Redesigning a minibinder against the RimP N-terminal domain-containing protein

The target is the ribosome maturation factor RimP N-terminal domain-containing protein from Bacillota.

Target sequence: MEDKVKALVEDKIKDLGLFVSSVYYSTEEGVKSLNIELDSDDVIDVNKITTATKIINPIMDDNNLCDDIDVLDIHSKEKGDM

Starting binder sequence: MKKLTFRFIRFKDDDGNTVNEVEVYDPQGKLLFQLAGKDGDDDKESAKQQFEEMINGIRDEDYEEVLKEMPDNFYDVLQQQLENEENN

All structures and binding outcomes here are computed predictions, not measurements.

The first mutant, R7T/F8V, changes neighbors on the binder's first strand. R7 forms a salt bridge with target D73 and lies against H75, while F8 rests on target I49, T50 and T53 and pairs its backbone with I74. Introduced into the starting design, the swaps produce no net change in predicted binding. The mutant cannot be placed on the target with confidence, so this is weak evidence that smaller side chains suffice. The starting design remains the template, the best design so far, on which the next mutant is built.

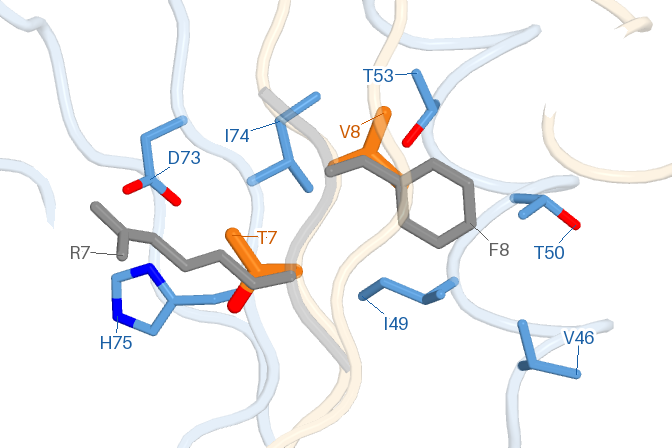
R7T/F8V near target I49, T53, D73 and H75, with old side chains gray, new ones orange and target residues blue. Only one of the repeated predictions is pictured each time, with dashes for its possible hydrogen bonds; the discussion ignores those that don't recur across predictions.

R7H alone replaces the arginine that meets target D73 and H75. As I read the prediction, it is a gain for binding. H7 hydrogen-bonds to D73 and still lies against H75, while binder I9 picks up D73 and F6 loses target D45. A compact polar ring may fit here better than a long charged chain. H7 joins the template.

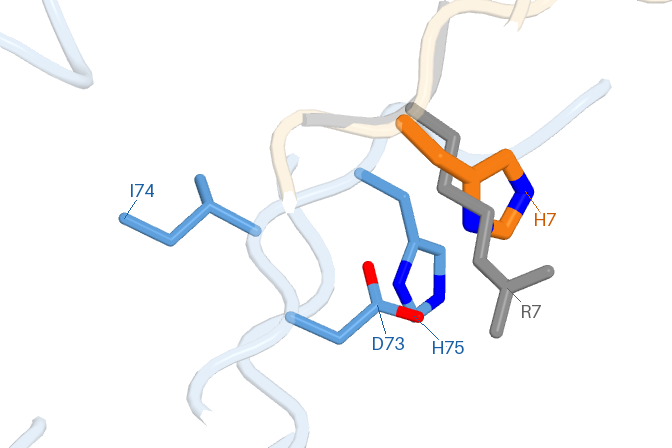
R7H beside target D73, I74 and H75.

F8Y/R10G alters the ring over target I49 and the arginine that forms a salt bridge with target D61 and pairs its backbone with L72. Upon these swaps, the complex is predicted to form far less readily. No reliable arrangement emerges, but glycine cannot make the salt bridge and tends to loosen strands, and the tyrosine hydroxyl may be hard to bury. Either could be responsible, and neither is kept.

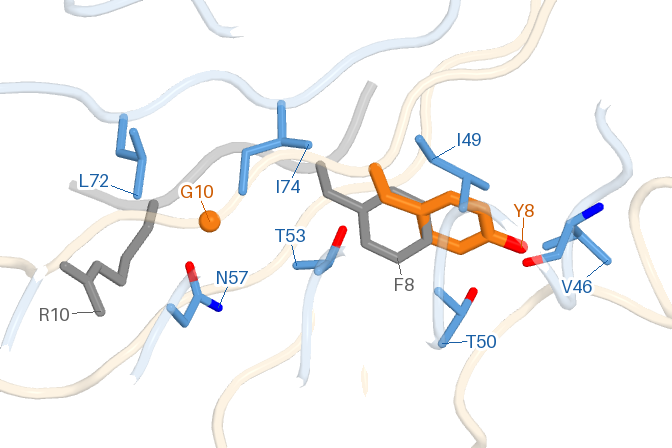
F8Y/R10G laid onto the template's pose, near target I49, T53, N57 and L72.

N73Q/N84R lengthens two residues on the binder's second helix, neither in steady contact with the target. Introduced into the template, the pair produces a gain in predicted binding. Q73 reaches target V46 and hydrogen-bonds to T50, and R84 lies over target P58 and forms a salt bridge with D62. The extra reach probably lets this helix engage the target at two separate spots, though the credit cannot be divided. Both swaps are carried forward.

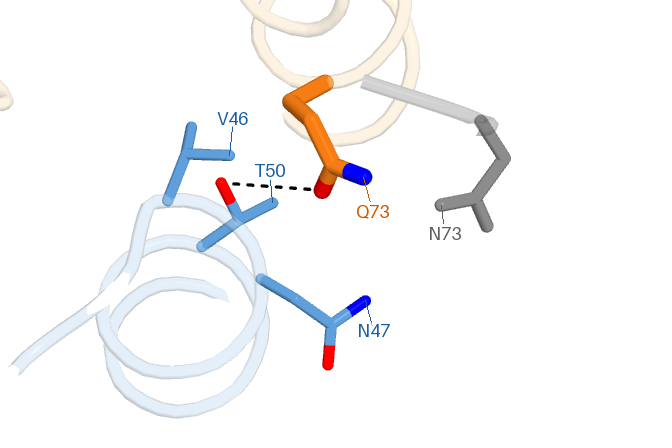
N73Q near target V46, N47 and T50, with the old binder laid onto the new pose.

M1S/V66Q changes the binder's first residue, which has no lasting contact, and a second-helix valine that leans on target V46. The way I see it, this is a predicted gain for binding. Yet S1 finds no steady partner, Q66 only grazes V46, and binder Q73 loses its hydrogen bond to target T50. The contacts do not explain the improvement. Both swaps enter the template.

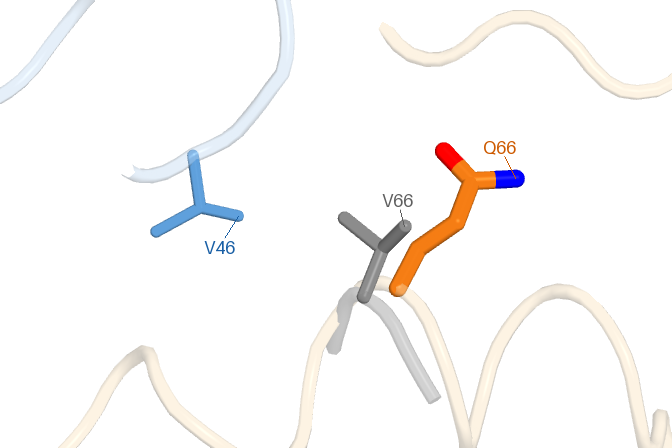
V66Q beside target V46.

M70L/Q73N/E86L falls within the second helix, where M70 touches target V46, Q73 touches V46 and T50, and E86 has no steady partner. With these swaps, the modelled complex forms far less readily. L70 holds on to V46, but N73 and L86 make no stable contact, and the binder shifts, losing helix contacts with target T53 and K54. Shortening residue 73 is a plausible cause, though it is not tested alone. The template stands.

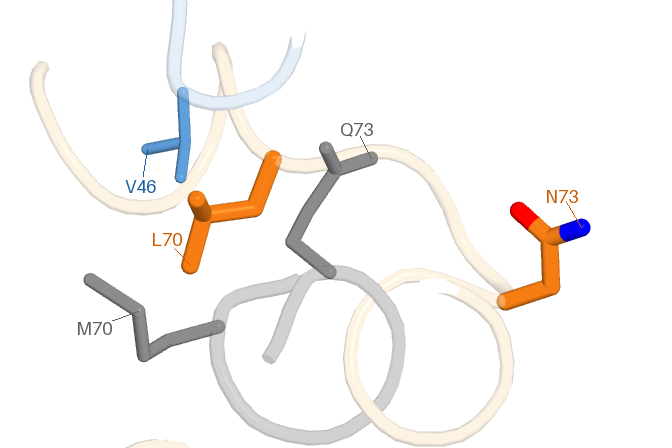
M70L and Q73N near target V46, with the old binder laid onto the new pose.

I9L/R84H changes a first-strand residue resting on target D73 and the arginine that meets target P58 and D62. In the template, these swaps produce no net change in computed binding. L9 touches target V71 as well as D73, while H84 lies against target P58 and D61 and hydrogen-bonds to D62. Each seems able to do roughly its predecessor's job. Neither is adopted.

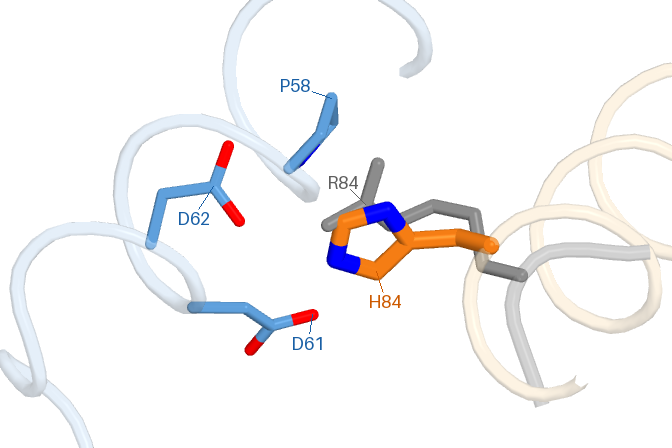
R84H beside target P58, D61 and D62.

L67I/R84H combines the same histidine swap with one at a second-helix leucine that just brushes target V46. I read the prediction as a non-event for binding. I67 sits more firmly on V46, but H84 now has no steady contact, and binder M70 and Q73 lose their hold on the target. New contacts, including binder F51 with target V46, may offset these losses. The template is unchanged.

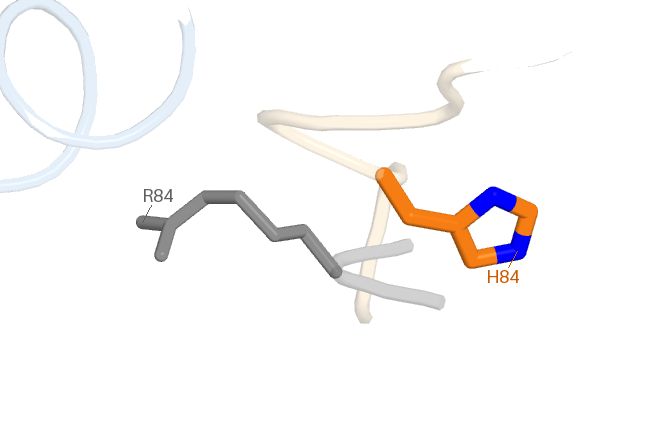
R84H with the old binder laid onto the new pose and no target residue near enough to draw.

H7F/R84E replaces the binder's hydrogen-bond partner for target D73 and its salt-bridge partner for target D62. Upon this change, the complex is expected to form far less readily. F7 keeps only the contact with target H75, and E84 has no stable partner. Phenylalanine cannot donate a hydrogen bond to D73, and glutamate is probably repelled by target D61 and D62, so both may be poor matches for an acidic surface. Both are dropped.

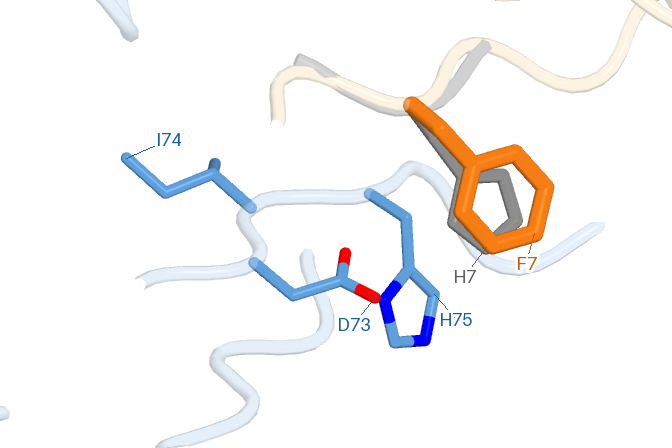
H7F beside target D73, I74 and H75.

In F11N/Q73Y/R84Y, the outgoing F11 on the first strand covers target V71, Q73 meets target V46 and T50, and R84 meets target P58 and D62. Together the swaps produce a loss in predicted binding. N11 only skims target D70 and V71, and Y84 disengages, although Y73 keeps target T50 and hydrogen-bonds to T51. That new bond may not repay the lost hydrophobic cover and salt bridge. The template stays.

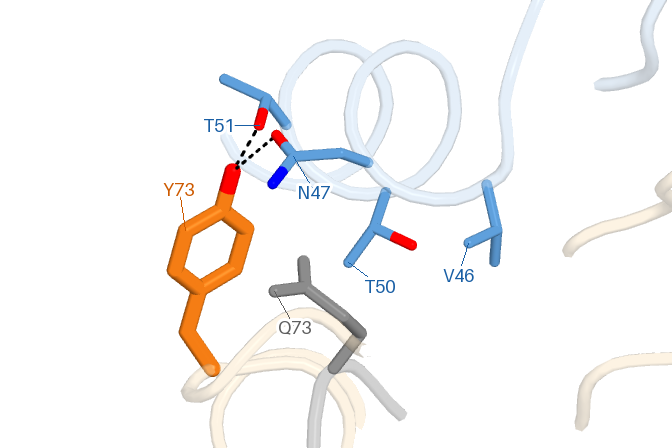
Q73Y among target V46, N47, T50 and T51.

K2R/K3P/I9K changes two lysines in the opening loop and the strand residue resting on target D73. K2 has no steady contact, and K3 lightly touches target V43 and K79. To my eye, the prediction is a gain for binding. R2 grazes target D81, P3 settles against K79, and K9 spans target V71 and D73. Lysine may suit position 9 by laying its carbon stem on the valine and bringing positive charge near the aspartate, and proline may steady the loop. All three pass into the template.

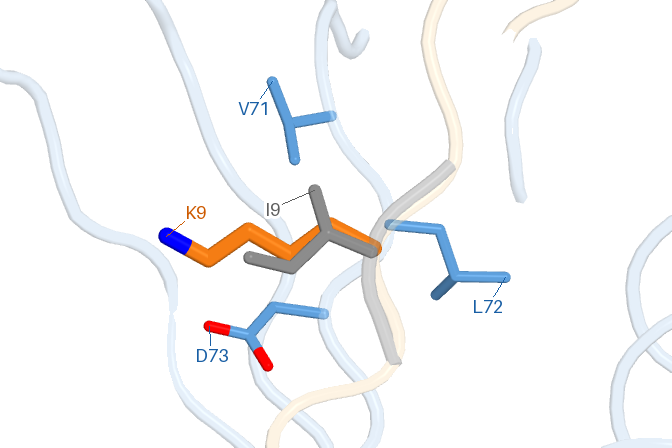
I9K beside target V71, L72 and D73.

S1M/R84T replaces a serine that brushes target D81 and M82, along with the arginine at target P58 and D62. After these swaps, the modelled complex forms less readily. M1 lies against target V43, and T84 makes no lasting contact. Threonine probably lacks the reach for the acidic patch, but H84 once lost that contact at no net cost, so the methionine may share the blame. Neither is retained.

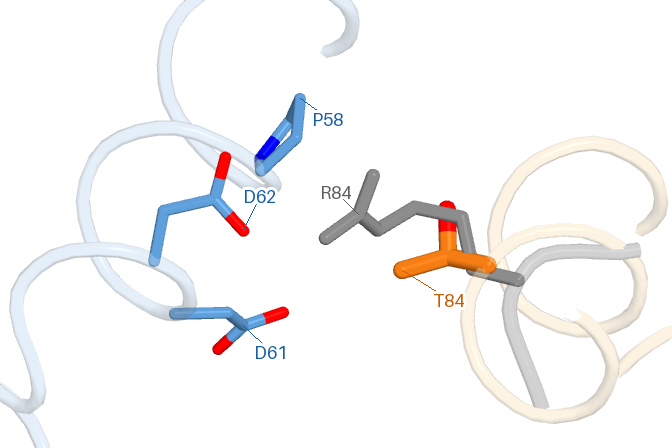
R84T near target P58, D61 and D62.

S1V/P3N/Q80W changes that same serine, the proline against target K79, and a second-helix glutamine that lies on target K54 and hydrogen-bonds to its backbone. Introduced into the template, they produce a large loss in predicted binding. V1 makes only glancing contacts, and N3 keeps K79. W80 spreads over target K54, N57 and P58 without the hydrogen bond, while binder R84 switches from target D62 to D61. The bulky ring may disturb how the helix sits, though the loop swaps could also matter. The mutant is set aside.

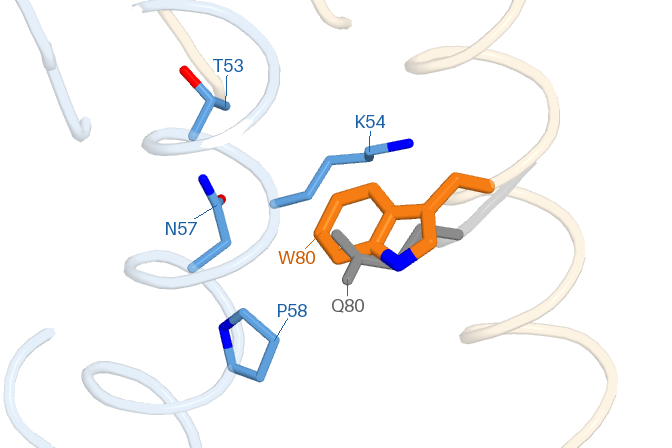
Q80W beside target T53, K54, N57 and P58.

S1L/R10L/L67F alters the serine near the target's tail, the strand arginine paired with target D61, and the leucine at the edge of target V46. The way I see it, this is a large predicted loss for binding. L1 and F67 have no steady contacts, and L10 keeps the backbone bond to target L72 but gives up the salt bridge. Binder R84 picks up D61, apparently without making up the difference. Both mutants lacking R10 fare much worse, which suggests that its side chain matters, although neither isolates it. The template is kept.

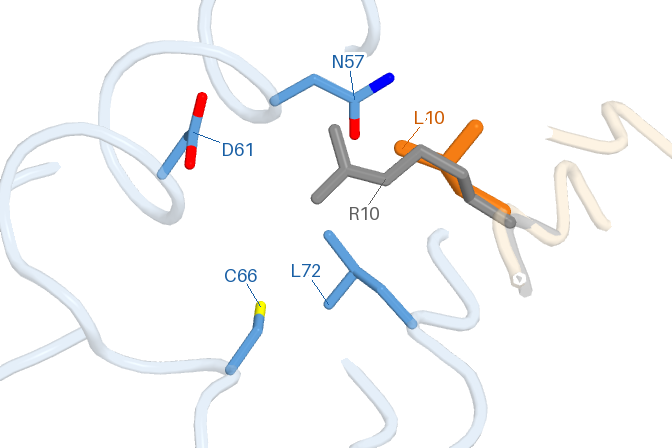
R10L near target N57, D61, C66 and L72.

F33I/M70A/Q81E/L82R changes one residue on the third strand and three on the second helix. Only M70 has a steady contact, with target V46. Upon these swaps, the complex is predicted to form more readily. A70 still touches V46, E81 grazes target N57, and I33 and R82 stay off the interface. Elsewhere, binder P3 moves to target M82, the backbone of G29 bonds to target E78, and R84 adds contact with target D61. The binder may settle differently with smaller residues at 33 and 70, but no single swap can take the credit. All four join the template.

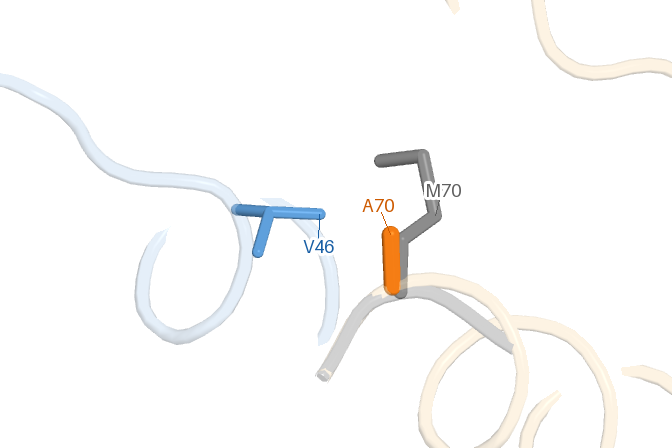
M70A beside target V46.

P71D replaces a second-helix proline that touches target V46 and N47 in the starting design but has no steady contact in the template. On its own, it produces a large loss in computed binding. D71 has no steady contact either, yet binder Q28 and G29 lose their hydrogen bonds to target D81 and E78. Local contacts do not explain this. Proline may shape the helix, or a negative charge may be unwelcome here, and P71 is retained.

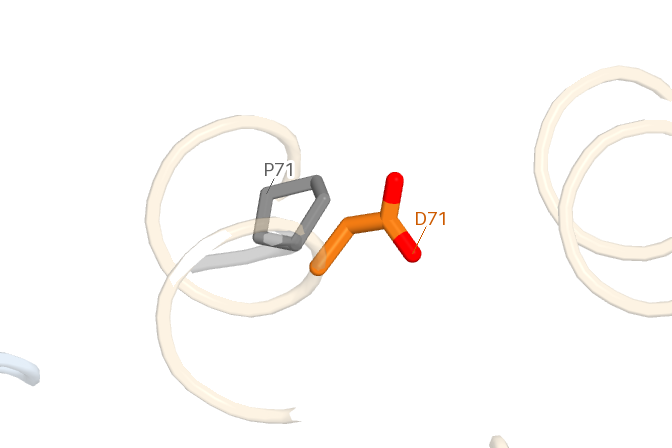
P71D, with no target residue close enough to be shown.

The best design overall is therefore the template that emerges from F33I/M70A/Q81E/L82R. It also carries M1S/K2R/K3P/R7H/I9K/V66Q/N73Q/N84R, and it is predicted to bind far better than the starting design, with a confidently modelled interface.

Final binder sequence: SRPLTFHFKRFKDDDGNTVNEVEVYDPQGKLLIQLAGKDGDDDKESAKQQFEEMINGIRDEDYEEQLKEAPDQFYDVLQQEREREENN

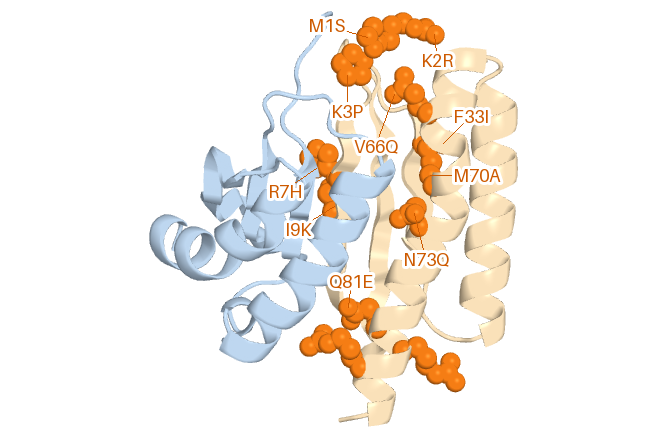
The final complex, with the target pale blue, the binder pale orange and side chains that differ from the start as orange spheres.

For this target, the predictions favor a binder strand whose residues 6, 8 and 10 pair their backbones with target S76, I74 and L72. Along it, F6 and F8 cover the patch around target I49, and F11 covers target V71. The acidic residues appear to want hydrogen-bond donors or positive charge, supplied by histidine at binder position 7 and lysine at 9 near target D73, and by arginine at 10 for target D61. Of these choices, only H7 is tested alone.

On the binder's second helix, the predictions favor proline at 71, glutamines at 73 and 80 for target T50 and K54, and arginine at 84 for target D61 and D62, with histidine tolerated there. Alanine at 70 is enough to meet target V46, and binder loop residues 1, 3 and 27 to 29 hold the target's tail. They argue directly against aspartate at binder position 71. From combined swaps, they also argue against removing R10 or F11, shortening Q73, placing phenylalanine at 7 or tryptophan at 80, and pointing a glutamate at the target's acidic patch from position 84.